# Shaping a nanobody against a DUF1934 protein

The target is a DUF1934 domain-containing protein from Bacillaceae: MAQPLKKSVHVRLKSTICHPNVEKETFDIETTGELTLKGNQSYLVYEEVQDEKIVRTTVKLGGKSALILRSGGVKMRLPFESGELQTGSYDTDYGTLMITTNTTHLHFEDGYFHVEYELLINDEVAGTYTLELIYTEAD

The starting nanobody, numbered sequentially along its chain, is: EVQLVESGGGLVQPGGSLTLSCAASGFSLSRDYLAWYRQAPGKKRELVAYILVSGSTYYMKSVKGRFTISRDNAKNSVYLQMNSLRAEDTAVYYCAAVSLKTWESYWGQGTLVTVSS

Folding the sequences together gives this model.
Amino acid sequence: MAQPLKKSVHVRLKSTICHPNVEKETFDIETTGELTLKGNQSYLVYEEVQDEKIVRTTVKLGGKSALILRSGGVKMRLPFESGELQTGSYDTDYGTLMITTNTTHLHFEDGYFHVEYELLINDEVAGTYTLELIYTEAD
Amino acid sequence: EVQLVESGGGLVQPGGSLTLSCAASGFSLSRDYLAWYRQAPGKKRELVAYILVSGSTYYMKSVKGRFTISRDNAKNSVYLQMNSLRAEDTAVYYCAAVSLKTWESYWGQGTLVTVSS
């Protein structure tokens, strides 16, 4: 069946960031979202409130790669492919930050997404990230 | 209330110095990427300098050796020391703070620096 299949999901996101020579920080988010299955691609969409703004996140999973897009006051693109340096972006109405991802671990399967990566700004490591998403069908 | 407020801009002669300050209220800068951008009339906004959470710094080629970015987490502030100013440094200067954890960002309204005889 090639037609898209949409379902509501519960989403748990856990993220850890470690800046060079600084203790790590962790955050944990629970929300609801929508999962769209189209061919061998999965699209997870969820929203969160950050500082009274609604931020919409799309996670695209398929093949050997993943992509995170964020919108709502900013536009952000984080591409992931294991063993590859990839160019992302962080755009606001006031300015642009050029970013690069160096993906060191990438795994996804039904209901689960896990990535570990370095974030580079101007070829310098700004932080090391672990991001884990668990999403399960909602009733 | 969450905001960044720049100060320290003004009119200065070539070869002079200014210190720009940017203070945050309503949030902490201590874990943020901090940067100064500038925009000259008719030009695109450009990155001048940044300082990472680690303390590592970057400067655009034309200001390296003349400008110094620093942070003071206790005062919740970021600074740009500008020395040996030139006419081409004339611009509105903006500070920015970006959380690399949540990707929330805040930008100041800008402070004008005019370098003229």

Every structure and binding outcome here is computed rather than measured.

## CDR3 beside target Y90 and Q50

What does V98I do, given that the binder's V98 rests against target Y90? The modelled interaction gets stronger, and this variant becomes the baseline. I98 meets the same tyrosine, and its extra carbon probably fills the space beside the ring more snugly.

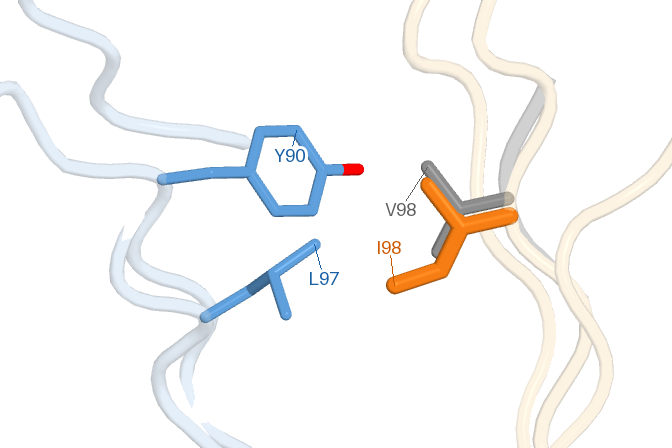
V98I near target Y90 and L97, with the old side chain gray, the new one orange and target residues blue. Dashes in these pictures mark polar contacts in a single prediction; the discussion ignores those that don't recur across predictions.

The binder's T102 only grazes target Q50 and R70, so what follows from T102A? Predicted affinity is far lower, and threonine stays. No reliable binding pose emerges to explain the drop, though a polar side chain here may help shape the loop.

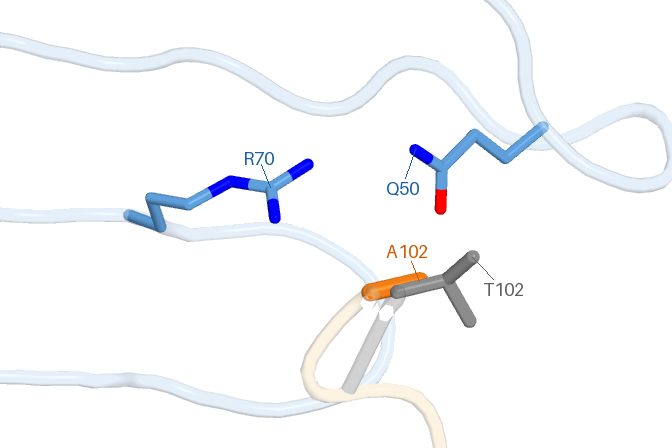
T102A beside target Q50 and R70.

## The patches around target I121 and F27

How does Y33F/L52M/Y58G/E104T fare? Binder Y33 lies on target L97 and I121, L52 on target E124 and A126, Y58 on target N122, and E104 on target Q50.

It ranks better, and all four substitutions enter the baseline. F33, M52 and T104 keep their predecessors' partners, while G58 makes no lasting contact. Binder Y50 now reaches target N122, and binder Y37 touches target T96 and hydrogen-bonds to its backbone. Shedding a hydroxyl at 33 may suit the hydrophobic patch, but no single substitution can take the credit.

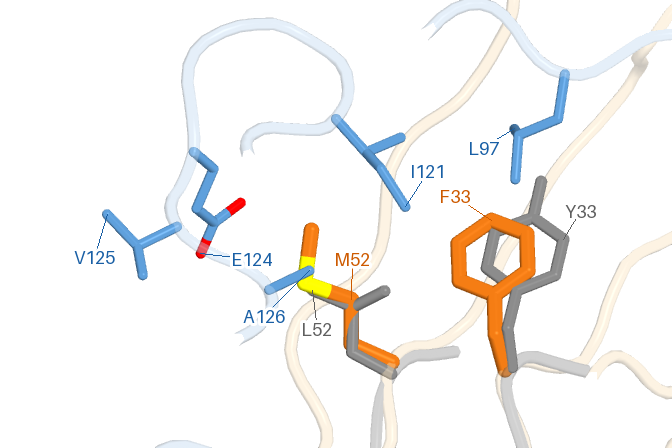
L52M and Y33F with target L97, I121, E124 and A126.

What if three reversions accompany a new substitution, in F33Y/M52L/I98V/K101L? The first three positions touch the partners just described, while binder K101 lies along target I17, E25 and F27, forming a salt bridge with E25.

Predicted affinity hardly moves, so the baseline stands. The reverted residues keep their contacts, and L101 spreads across target S15 to I17 and E25 to F27. Either the substitutions are all neutral or their effects cancel.

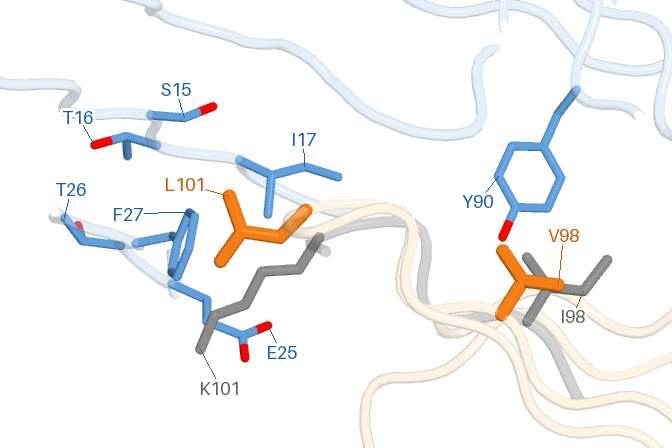
K101L and I98V with target S15 to I17, E25 to F27, and Y90.

What, then, does K101L do alone, replacing that same salt-bridging lysine? Predicted affinity is higher, and leucine is carried forward. It again covers both target strands. Binder T102 gains contact with target F27 and binder Y106 with target D51, while binder L100 leaves target H19. Hydrophobic coverage seems worth more here than the charge pair, and the three reversions together apparently masked that gain.

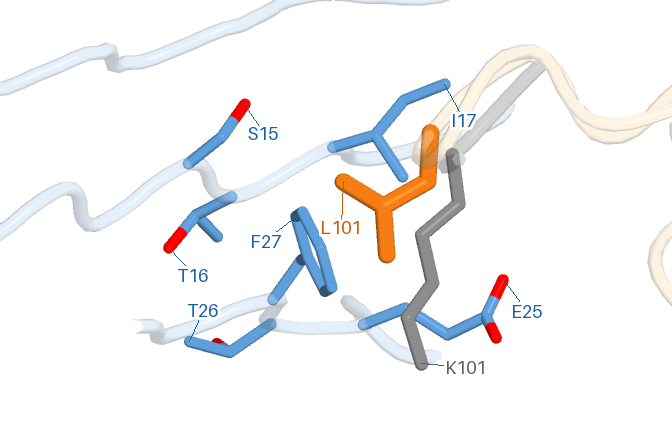
K101L against target S15 to I17 and E25 to F27.

## The target's H19 loop and the binder's CDR3

What comes of R31G/V53W/I98L/S105G? Binder R31 touches target E25, V53 sits on target H19 and V22, and I98 and S105 both meet target Y90, the serine with a hydrogen bond.

The variant ranks far worse and is dropped. W53 adds target P20 and a hydrogen bond to H19, but G31 has no stable partner, and L98 and G105 both leave target Y90. That last loss is a plausible cause, though the substitutions are not separated.

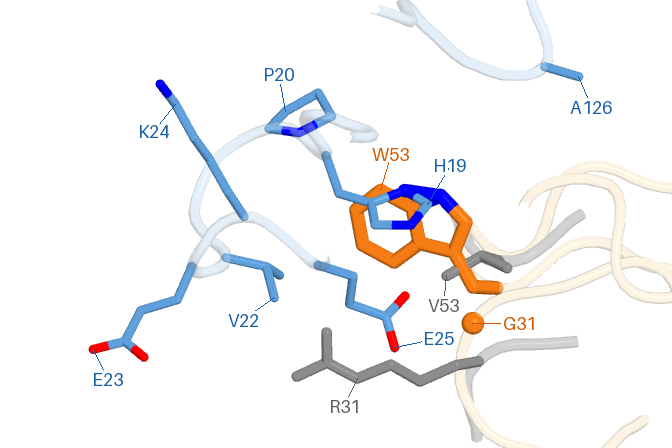
V53W and R31G near target H19, P20, V22 and E25.

And R31Y/S54K/L100H/T102N? Binder R31 and S54 touch target E25 and P20 respectively. The backbone of L100 bonds to target Y129, and that of T102, which rests on target F27, to target Q50 and R70.

The modelled interaction gets much weaker, leaving the baseline in place. Without a dependable pose, contacts cannot tell us why, although polar histidine may sit poorly where leucine was.

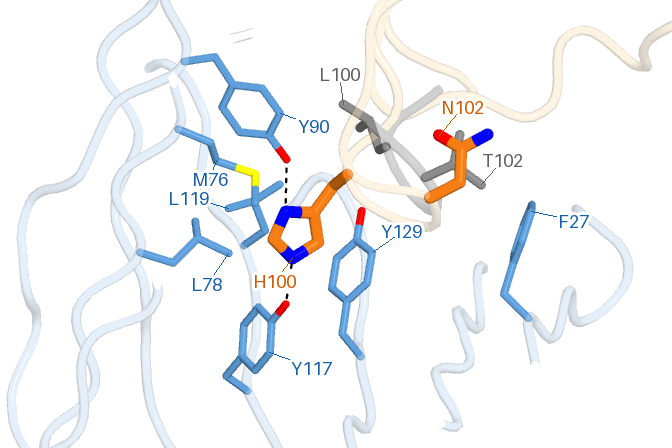
L100H and T102N among target F27, Y90, L119 and Y129.

What happens with T104Y, where the binder's threonine leans on target Q50? The ranking is about the same, and T104 remains. Tyrosine reaches both Q50 and D51 of the target, but binder Y106 stops packing against D51, so one contact may simply replace another.

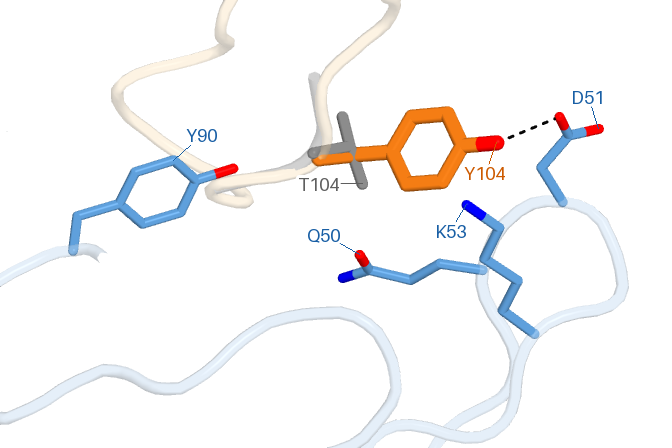
T104Y beside target Q50 and D51.

Binder S105 both touches and hydrogen-bonds to target Y90, so how does the added methyl of S105T play out? Predicted affinity is lower, and serine is kept. Threonine preserves both interactions, yet binder T104 loses target Q50. Perhaps the branched side chain nudges this part of the loop out of place.

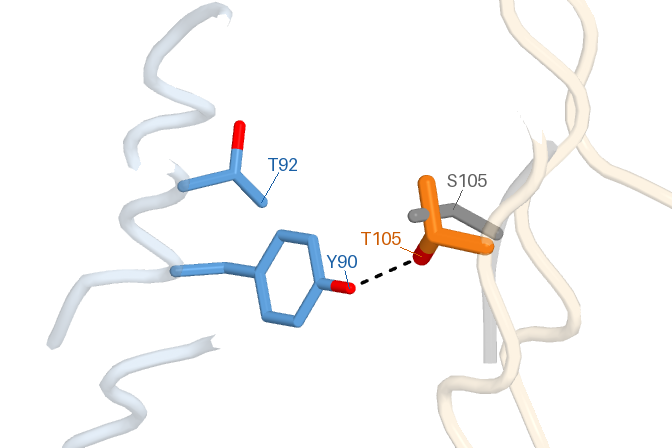
S105T with target Y90 and T92.

## CDR2 against target E124 and A126

Binder M52 lies across target E124 and A126; what does M52L do by itself? The modelled interaction is essentially unchanged, and methionine stays. Leucine holds only A126, binder Y50 loses its hydrogen bond to target N122, and binder Y106 lets go of target D51. These contacts appear to count for little here.

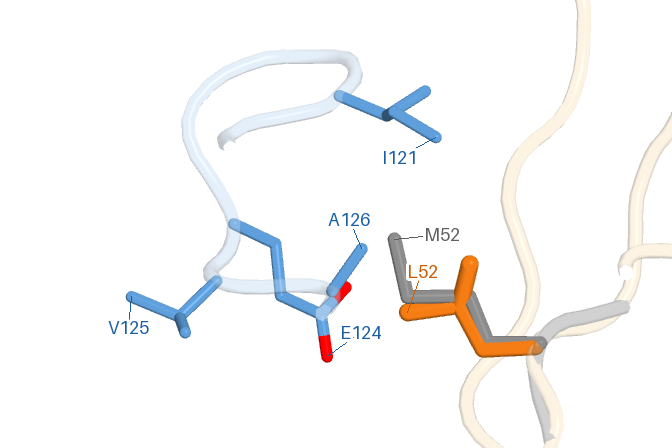
M52L near target I121, E124, V125 and A126.

How about M52F, placing a ring over the same two target residues? It too ranks level with the baseline and is not adopted. F52 keeps both partners and adds target I121, which binder Y50 gives up. The site seems to accept several hydrophobic shapes.

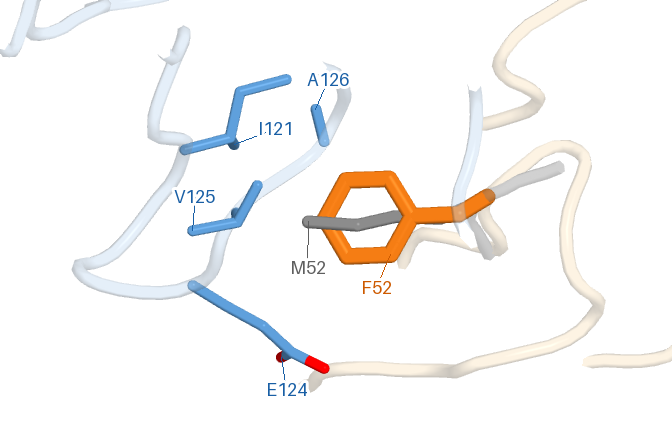
M52F near target I121, E124, V125 and A126.

## The middle of CDR3 and its neighbours

What is the effect of W103I? The binder's tryptophan nestles among target M76, Y90, I99 and L119, with its backbone bonded to Y90.

Predicted affinity falls steeply, so W103 is retained. The variant finds no convincing pose. Isoleucine is hydrophobic too, but probably cannot span the surface that the broad indole ring covers.

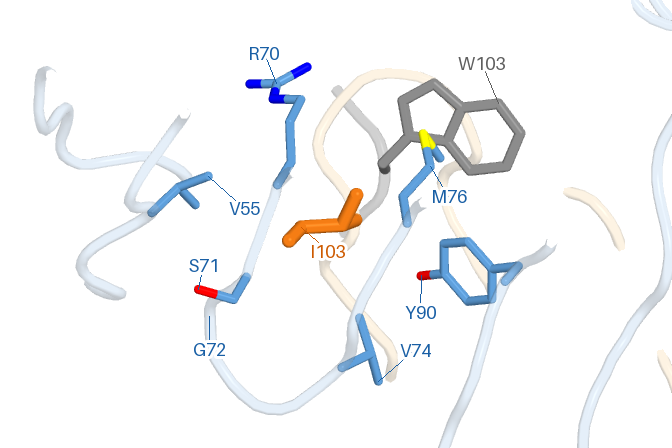
W103I with target R70, V74, M76 and Y90.

Where does I98W/L100F/L101F/T104M land? Binder I98 touches target Y90, L100 bonds through its backbone to target Y129, L101 covers the two target strands, and T104 meets target Q50.

It ranks far worse and is set aside. W98 and F100 each reach more target residues, including L97, and M104 keeps its partner. However, F101 loses target S15 and T16, and binder Y37 and Y50 lose some packing. The added bulk may pry neighbouring parts of the interface apart.

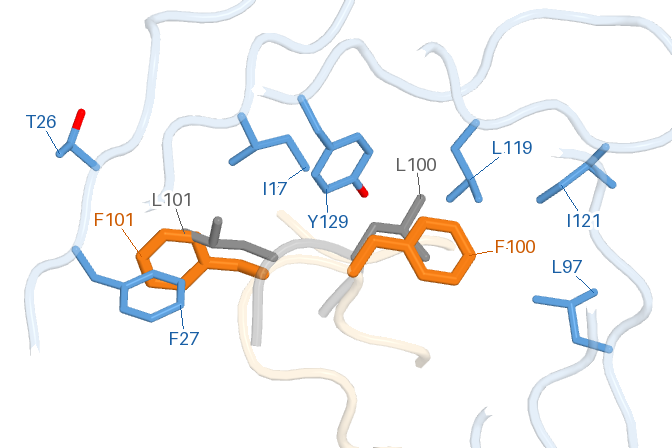
L101F and L100F among target I17, F27, L97, L119 and Y129.

What does T104N make of the binder threonine's place on target Q50? Predicted affinity stays about level, and the baseline is unchanged. Asparagine keeps Q50 and adds a hydrogen bond to target D51, which may only repay the cost of displacing water.

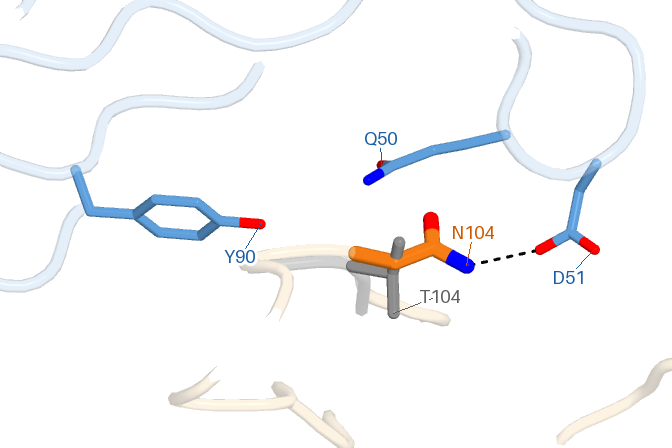
T104N beside target Q50, D51 and Y90.

How does the target receive M52W/S54I/L100M/L101I? Binder M52 sits on target E124 and A126, and S54 on target P20, while L100 and L101 hold target Y129 and the two strands.

The modelled interaction becomes far weaker, and nothing is kept. W52 trades target E124 for I121, I54 merely brushes the H19 loop, M100 retains its backbone bond, and I101 loses target T26. Binder W103 also slips from target I99, suggesting a wider shift in fit that cannot be pinned on one substitution.

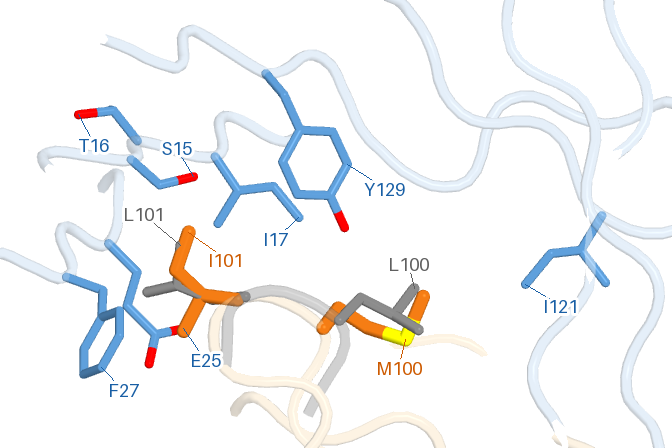
L101I and L100M with target I17, E25, F27, I121 and Y129.

What does a charge do in T102D, where the binder's threonine touches target F27 and bonds through its backbone to target Q50 and R70? The ranking barely changes, and T102 stays. Aspartate preserves all these contacts, while binder L101 loses target S15 and T16 and binder L100 regains target H19. Set beside the alanine result on an earlier baseline, this suggests that a short polar side chain supports the loop.

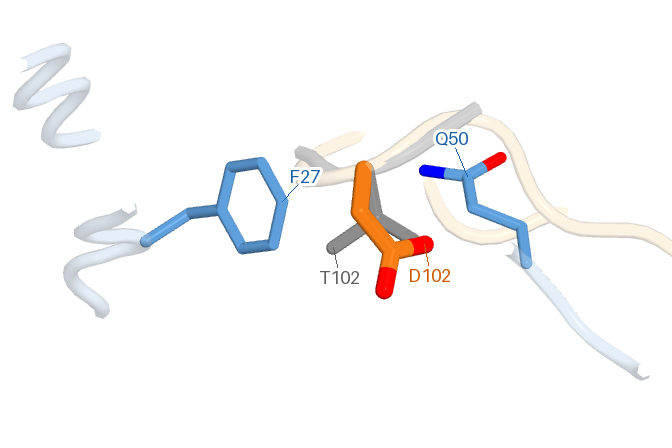
T102D beside target F27 and Q50.

What if it joins three others, in F33L/T102D/S105Y/Y106F? Besides the T102 contacts, binder F33 rests on target L97 and I121, while S105 and Y106 hydrogen-bond to target Y90 and D51 respectively.

Predicted affinity is much lower, and the baseline holds. L33 loses target I121, F106 scarcely reaches target D51, and Y105 leaves Y90 for target G73, V74, T92 and Y94. Since T102D is neutral alone, the other substitutions are the likelier cause.

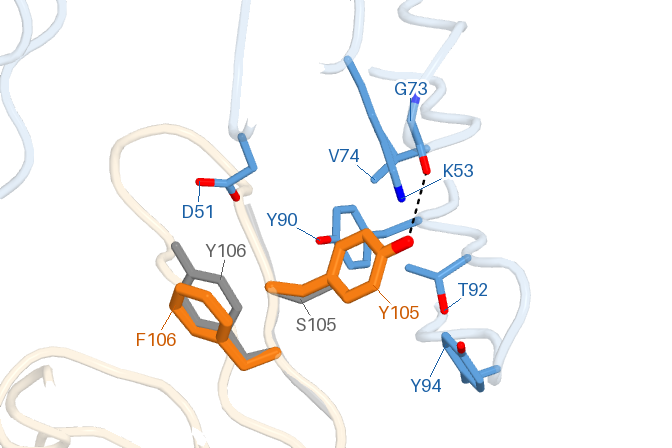
S105Y and Y106F among target D51, G73, V74, Y90 and Y94.

What should we expect of V53R/L100V/W103V/Y106R? Binder V53 touches target H19 and V22, L100 bonds to target Y129, W103 occupies the cluster around target M76, and Y106 engages target D51.

This variant ranks far worse and is discarded. It has no trustworthy pose. Given W103I, losing the tryptophan could be enough, although the other substitutions may contribute.

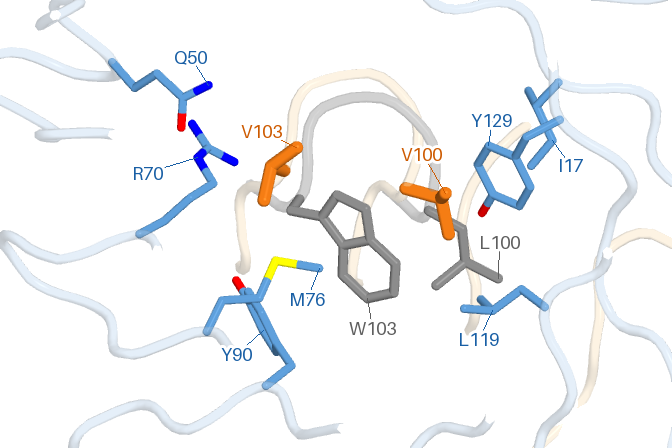
W103V and L100V, laid onto the baseline's pose, with target M76, Y90, L119 and Y129.

## The whole interface

The best design carries Y33F/L52M/Y58G/V98I/K101L/E104T, has a confidently predicted interface and ranks far better than the start: EVQLVESGGGLVQPGGSLTLSCAASGFSLSRDFLAWYRQAPGKKRELVAYIMVSGSTGYMKSVKGRFTISRDNAKNSVYLQMNSLRAEDTAVYYCAAISLLTWTSYWGQGTLVTVSS

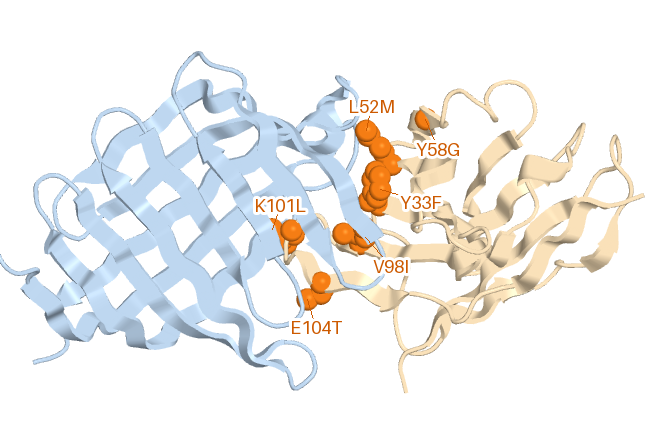
The final complex, with the target pale blue, the binder pale orange and substituted side chains as orange spheres.

The predictions favor a binder whose CDR3 carries well-fitted hydrophobic side chains: tryptophan at 103 among target M76, Y90, I99 and L119, isoleucine at 98 against target Y90, and leucine at 101 across the strands bearing target I17 and F27. Alongside these they favor small polar residues, with threonine or aspartate at 102 and serine at 105.

Binder F33 and Y50 cover target I121, though neither is tested alone. There is more freedom at binder position 52, which takes methionine, leucine or phenylalanine, and at 104, which takes threonine, tyrosine or asparagine.

The predictions argue against shrinking W103, placing alanine at 102 or enlarging S105. They also disfavor adding several bulky residues at once, even when those residues touch more of the target. Every combination that replaces binder L100 ranks far worse, so leucine is the cautious choice there, although its own contribution is never isolated.